Nanobody variants against a Tex-like protein domain

Target, a Tex-like protein domain-containing protein: MDIIKILQEELGIRRGQVETTIKLIDEGNTIPFIARYRKEMTGSLDDETLRNFHERLLYLRNLEERKEAIKKNIEEQGKLTKELAKQIEEAKTLVAVEDLYRPYKQKNVPEL

Starting nanobody: QVQLQESGGGLVQAGGSLRLSCTTSGFTSSLLILSWFRQAPGEEREFVGRIFRSGGITRYADSVKGRFTISRDNAKNTFYLQMNSLKTEDTAVYYCAALPRTSVDFYWGQGTQVTVSS

Backbone model:
Amino acid sequence: MDIIKILQEELGIRRGQVETTIKLIDEGNTIPFIARYRKEMTGSLDDETLRNFHERLLYLRNLEERKEAIKKNIEEQGKLTKELAKQIEEAKTLVAVEDLYRPYKQKNVPEL
Amino acid sequence: QVQLQESGGGLVQAGGSLRLSCTTSGFTSSLLILSWFRQAPGEEREFVGRIFRSGGITRYADSVKGRFTISRDNAKNTFYLQMNSLKTEDTAVYYCAALPRTSVDFYWGQGTQVTVSS
């Protein structure tokens, strides 16, 4: 998944703006700080754009991470086919990813 | 069932104005981004502009900035593209698109033709 291209298209901003904003967030800067004190570096992104950028970045990263985790788990069971791997990669939501994984989940008993 | 329906396309003379509407229905999760794209024959689909459904902050492609305005009416599940000072280069099929918070992909309308004659 190309997170940079997805964020460019969704937010209507340039690749350089996406890359710089990701770097600032990953360095530990808060969204209010970036909006106020790093405005020139982002190309003048406003608060709402930055909040939505951060929310989308986290969602897309979580989705990519979950896809890799479930593919690894299914492969360790010896059950990952080329078709299933493709379905997982093409899934557009966390719900769709979990639906594909459901037949392969191990039974879980809650720990007390 | 998820639906996006564009309306308001048509033929207009250069320098004229046109207002497109997009009505959304059938979404089970909240929408984050409402967008307009366009595609001229033989070209790739290009970004025109977007509005955040919540706070209403807009962004436009450089080619339409200052001429086009996006607005939304959340109560009616509708958003608009006001196109002013139209040029022949604006001739395209215009698509509305909506992005739910929980999806990586837009949902797309069927498109509406806008033709700007000289």

The site is a largely helical surface. The binder's CDR2 lies against target residues L11 to Q17 and D46 to N52, CDR1 meets target E10 and R56, and CDR3 runs past target R56 and Y59 to the loop bearing K92. Numbering is sequential along each chain and follows no antibody scheme. Nothing here has been measured at the bench: every structure and every outcome is computed.

1. The first variant pairs R50L with R59L in CDR2. Binder R50 hydrogen-bonds to the backbone of target L11, and binder R59 to the backbone of target G12 and to Q17. Grafting the leucines onto the parent sequence greatly loosens its predicted grip, and no reliable pose emerges. Leucine's side chain cannot donate those bonds, a plausible cause, though we cannot divide the loss between the positions.

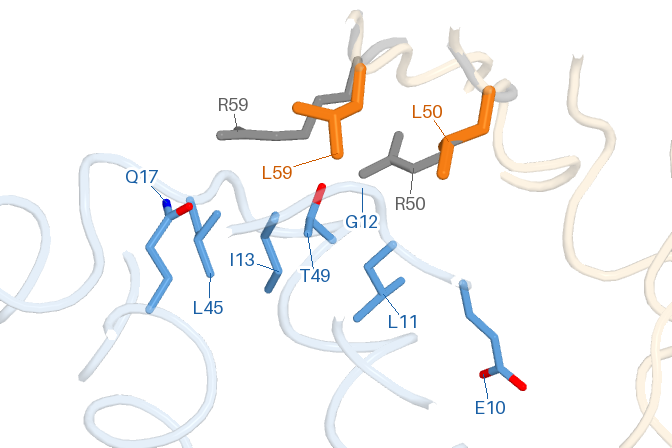
R50L and R59L laid onto the parent's pose near target L11, G12, I13 and Q17, with old side chains gray, new ones orange and target residues blue. Each close-up shows one of several predicted models, with close polar atoms joined by dashes; a bond that most other predictions lack is treated as absent in the text.

2. V104D and D105R alter CDR3, where binder V104 rests on target L60 and K92 and binder D105 forms a salt bridge with that lysine. This variant is predicted to bind far less avidly than the parent sequence. Its placement is uncertain, but a carboxylate beside a leucine and an arginine facing a lysine both look unfavorable.

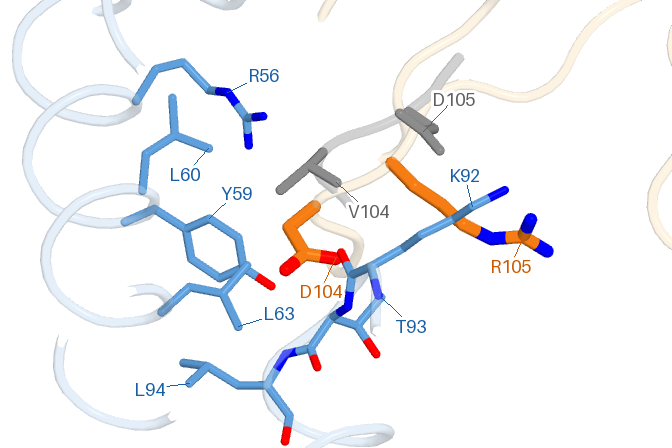
V104D and D105R laid onto the parent's pose, with target L60, L63, K92 and T93.

3. R59Y replaces only the arginine that lies along target G12 and I13, bonds to Q17 and sits near the like charge of R14. The prediction is a large regression from the parent sequence, with no dependable docking. Any relief of repulsion is apparently worth less than the arginine's flexible reach and hydrogen bonds.

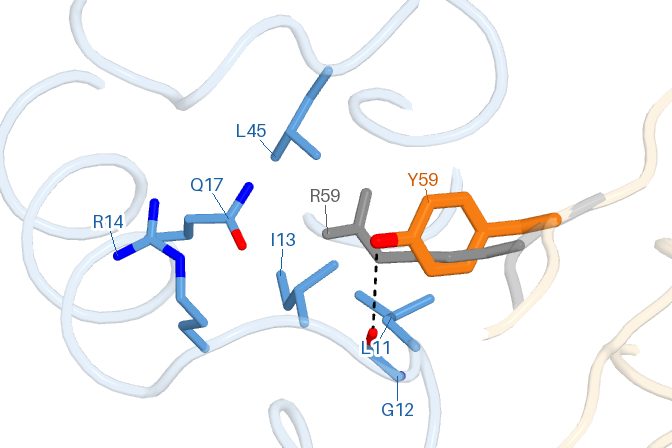
R59Y beside target G12, I13, R14 and Q17.

4. V104N and F106H change the valine on target L60 and K92 and the phenylalanine on target E10. Carrying both, the binder is severely impaired in modelled binding relative to the parent sequence. There is no trustworthy pose to inspect, but both substitutions add polarity where nonpolar packing may be needed.

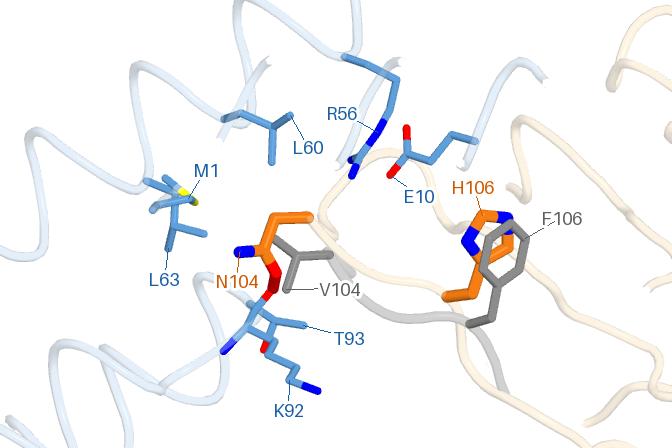
V104N and F106H among target E10, R56, L60 and K92.

5. I33K comes with R59M. Binder I33, in CDR1, leans on target E10, while binder R59 bonds to target G12 and Q17. After these substitutions, the predicted affinity is much lower and the binding geometry unresolved. Methionine keeps much of arginine's length without its hydrogen-bonding tip, which could explain the loss, although the lysine may share the blame.

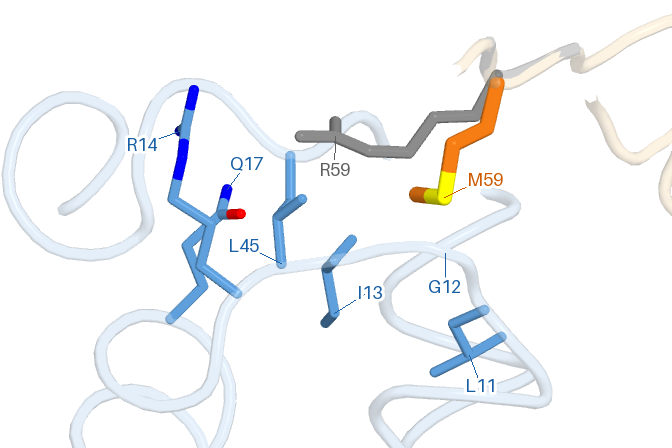
R59M laid onto the parent's pose, near target G12, I13, R14 and Q17.

6. F106L exchanges the aromatic ring lying against target E10 for a smaller aliphatic group. Once it is introduced, the nanobody is expected to become a much weaker binder, and it cannot be placed with confidence. Hydrophobicity alone seems insufficient here. Phenylalanine's broad, flat face may be what suits this surface.

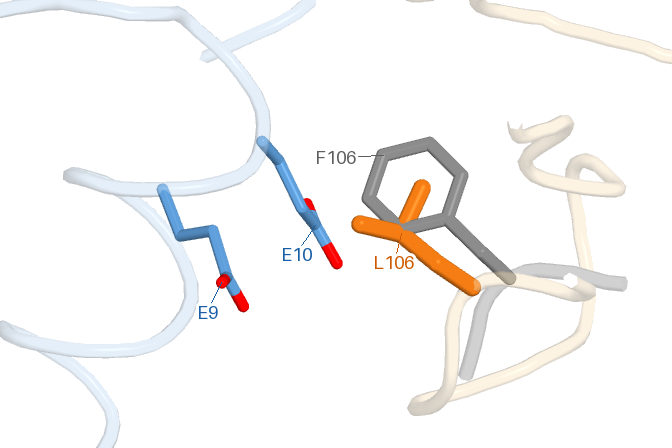
F106L next to target E9 and E10.

7. I33R puts a positive charge in place of the isoleucine touching target E10. Grafting it onto the parent sequence sharply loosens the computed grip. One might imagine a salt bridge to the glutamate, but no credible complex appears. Since the lysine-bearing variant also fares badly, this position probably accommodates a compact nonpolar residue better than a long cation.

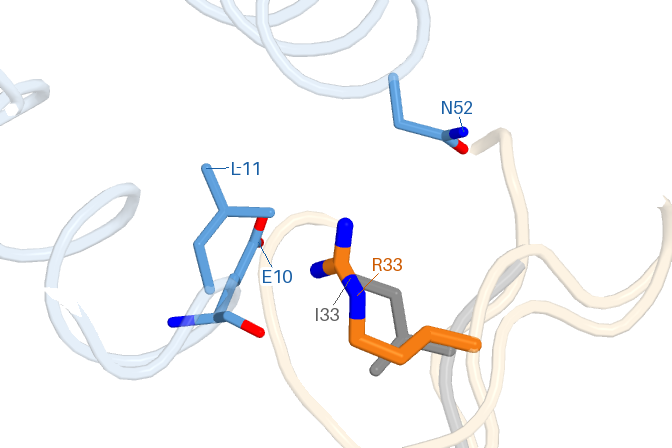
I33R with target E10, L11 and N52.

8. L32V and P100L both concern target R56, which binder L32 packs against and binder P100 only grazes. The variant is predicted to bind less avidly than the parent sequence. Binder V32 now just brushes target N52, and binder L100 still makes little contact with the arginine. Elsewhere, binder S54 gains a hydrogen bond to target E48, while binder I33 comes off target E10. Lost CDR1 packing is the likeliest cost, though neither substitution is tested alone.

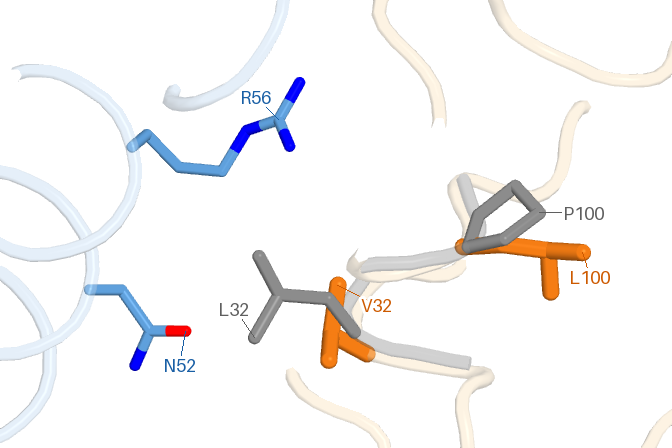
L32V and P100L around target N52 and R56.

9. L32W enlarges the residue against target R56, and G56A adds a methyl to a binder glycine that skims target E48. The computed result is a steep regression from the parent sequence, without a convincing pose. The indole may be too bulky, or the CDR2 turn may need glycine's backbone freedom.

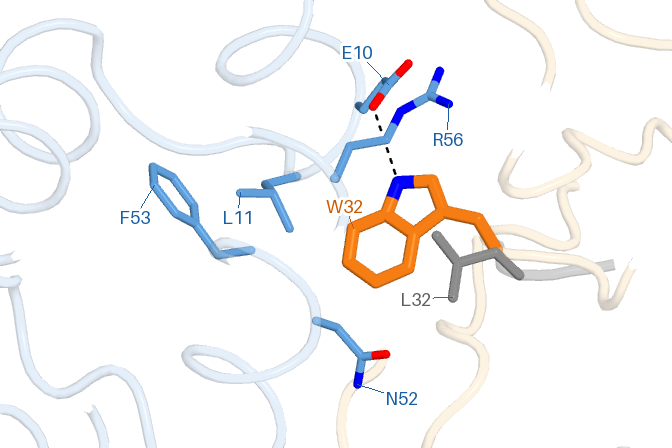
L32W among target E10, L11, N52, F53 and R56.

10. F52R accompanies R101W. Binder F52 nestles among target L11, E48, T49 and N52, and binder R101 forms a salt bridge with target E55. With these substitutions, predicted binding is heavily impaired compared with the parent sequence. The docking is unreliable, but putting a charge in a well-packed ring's place and removing an ion pair could each be costly.

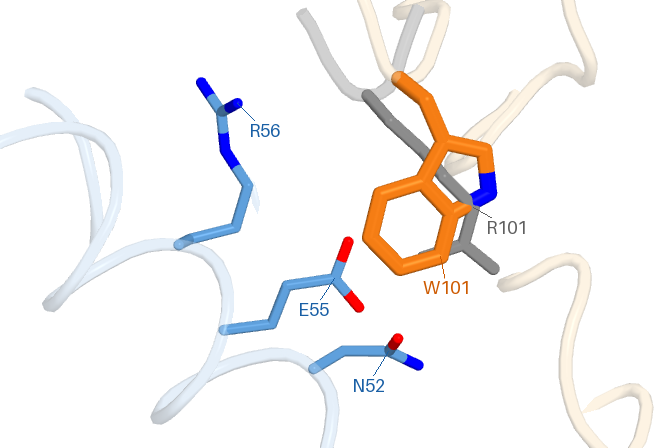
R101W laid onto the parent's pose, beside target N52, E55 and R56.

11. S103R lengthens a CDR3 residue whose backbone hydrogen-bonds to target R56. After this substitution, the predicted affinity is much higher. Binder R103 keeps that bond and reaches target K92 and T93, although binder I57 loses contact with target D46, and binder V104 with target L60. The gain probably comes from the long side chain packing along the target loop, since charge alone would argue against approaching a lysine. This variant becomes the parent sequence.

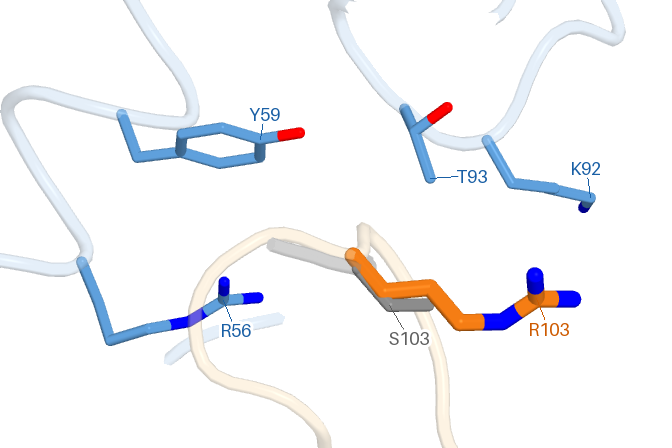
S103R with target R56, Y59, K92 and T93.

12. G56Y and L99H replace the glycine at the edge of target E48 and a CDR3 leucine lying against target E10 and R56. Once they are introduced, the nanobody is modelled as a far weaker binder with no well-defined pose. Tyrosine may disturb the CDR2 turn, or histidine's polar ring may fit poorly where an aliphatic group sat.

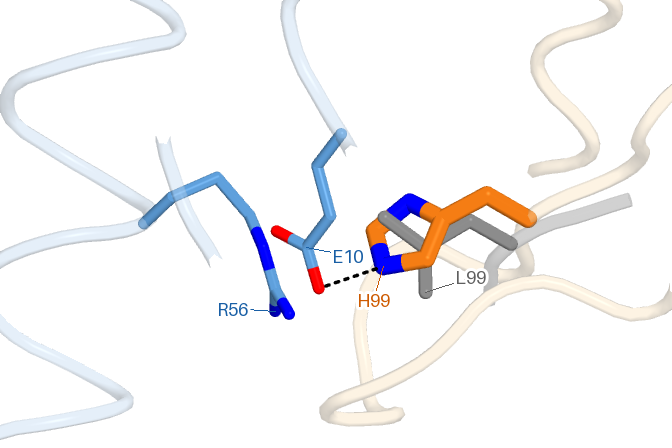
L99H beside target E10 and R56.

13. V104Y enlarges the valine that touches target K92 and makes backbone hydrogen bonds with target K92 and R56. Grafted onto the parent sequence, it loosens the predicted grip considerably. Yet the tyrosine keeps its hold on K92 and reaches target I6, L60 and L63, while binder T102 stops packing against target Y59. The contacts do not readily explain so large a drop; perhaps the ring's bulk shifts CDR3.

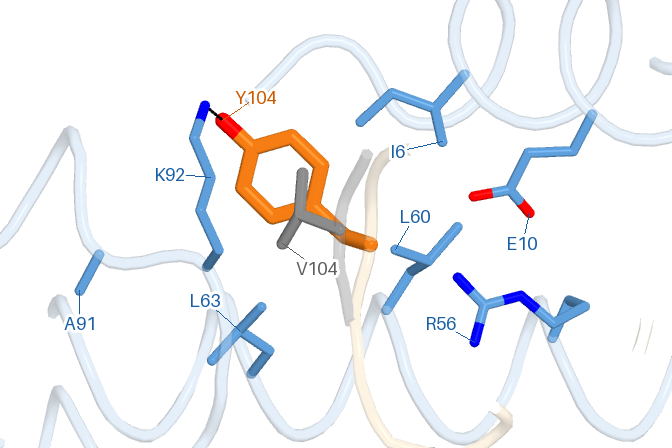
V104Y among target I6, L60, L63 and K92.

14. I57S is combined with P100L. Binder I57 meets target E48 through packing and a backbone hydrogen bond, and binder P100 scarcely reaches target R56. This variant is expected to bind more avidly than the parent sequence. The serine keeps the E48 contacts and hydrogen-bonds to target D46, while the leucine remains peripheral. Binder G56 gains a backbone bond to target E48, and binder V104 settles against target I6 and L60. Binder I33, F37 and T102 lose packing with target E10, E9 and Y59, respectively. A small hydroxyl plausibly suits the acidic patch, but its contribution is not isolated. Both substitutions are carried forward.

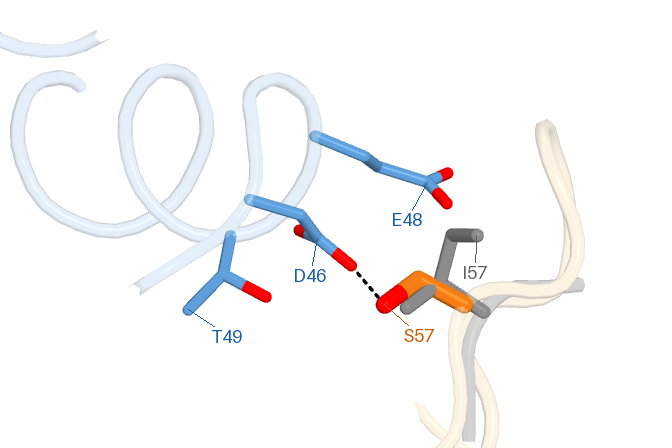
I57S near target D46, E48 and T49.

15. D105E lengthens the aspartate that, in the current parent, touches target K92 without a salt bridge. The prediction shows essentially no change from the parent sequence. Glutamate does form the bridge, but the cost of desolvating and ordering it may cancel the benefit. Binder D105 stays.

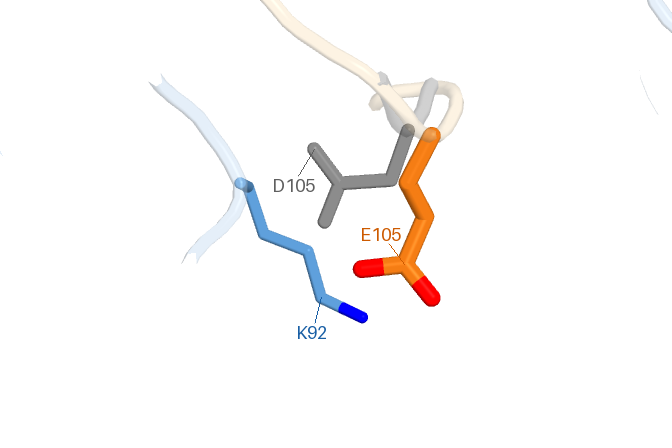
D105E facing target K92.

16. L99V and V104A trim the leucine on target E10 and the valine on target I6, L60 and K92. Carrying both, the binder is improved in predicted binding over the parent sequence. Binder V99 contacts target E10 and R56, while binder A104 gives up target I6 and L60 but retains its packing and backbone bond with K92. Binder I33 returns to target E10, binder S57 bonds to target T49, and the backbone of binder L100 bonds to target R56. Together, the smaller side chains may let the loops seat more closely. This variant becomes the parent sequence.

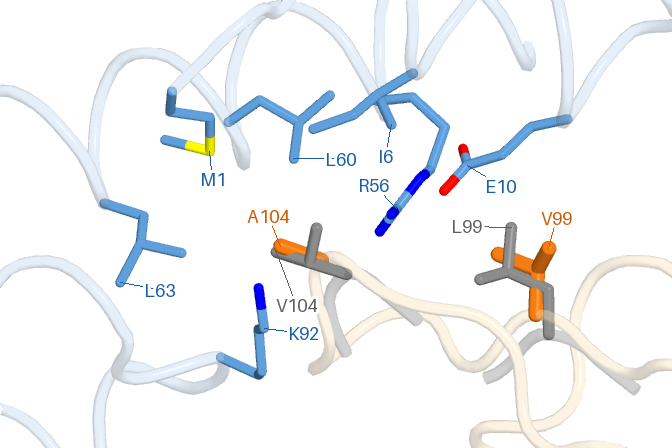
L99V and V104A with target I6, E10, R56, L60 and K92.

17. G55H and V99N replace a glycine whose backbone bonds to target E48 and the valine against target E10 and R56. After these substitutions, the expected affinity is far lower, and the complex cannot be modelled reliably. Histidine may strain the CDR2 turn, and asparagine may be too polar to stand in for valine. Neither is kept.

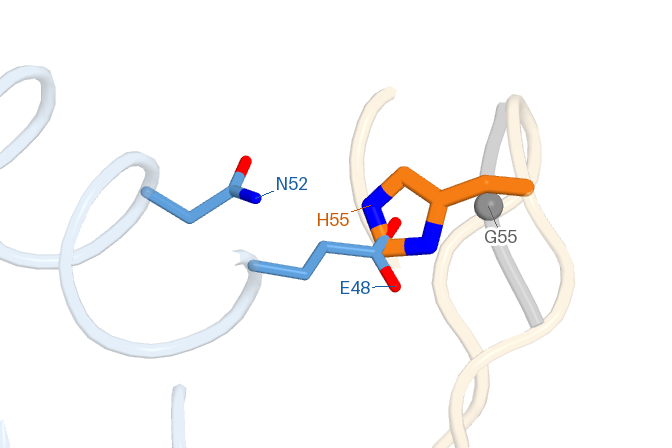
G55H laid onto the parent's pose, near target E48 and N52.

The best design carries I57S, L99V, P100L, S103R and V104A. It has a confidently modelled interface and is predicted to bind far better than the starting nanobody.

Its sequence: QVQLQESGGGLVQAGGSLRLSCTTSGFTSSLLILSWFRQAPGEEREFVGRIFRSGGSTRYADSVKGRFTISRDNAKNTFYLQMNSLKTEDTAVYYCAAVLRTRADFYWGQGTQVTVSS

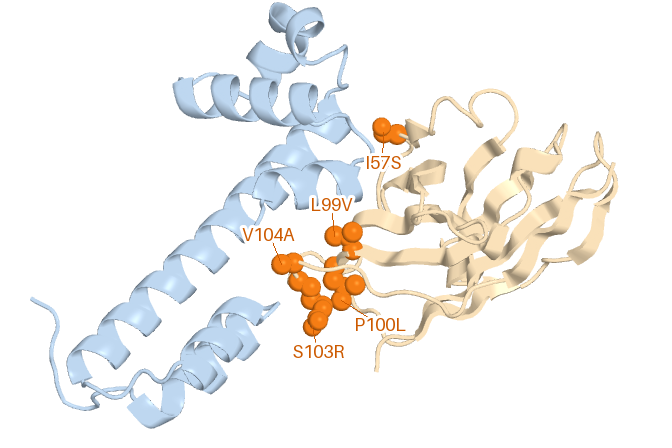
The whole final complex, with the target pale blue, the binder pale orange and side chains that differ from the start as orange spheres.

Against this target, the predictions favor a CDR2 that combines packing with hydrogen bonds. Binder R50 and R59 engage the target backbone at L11 and G12, binder F52 packs between target L11 and the helix bearing E48, and a small polar residue at binder position 57 appears to suit target D46 and T49. Of these, only R59 is tested alone.

In CDR3, they favor backbone bonds to target R56, Y59 and K92, with a long arginine at binder position 103, the clearest single gain. Small nonpolar residues at binder positions 99 and 104 do well together, and binder R101 pairs with target E55. Either acidic residue serves at binder position 105. Around target E10 and R56, the preference is for nonpolar packing from binder L32, I33 and F106, despite the charges on the target.

The predictions argue against a long cation at binder position 33, tyrosine at 59 or 104, and leucine at 106. On the weaker evidence of paired substitutions, they also discourage polar residues at binder positions 99 and 104, resizing binder L32, and replacing binder G55 or G56. An added contact or salt bridge does not by itself improve predicted binding; the favored side chains seem to be those that let the loop backbones lie snugly against the target.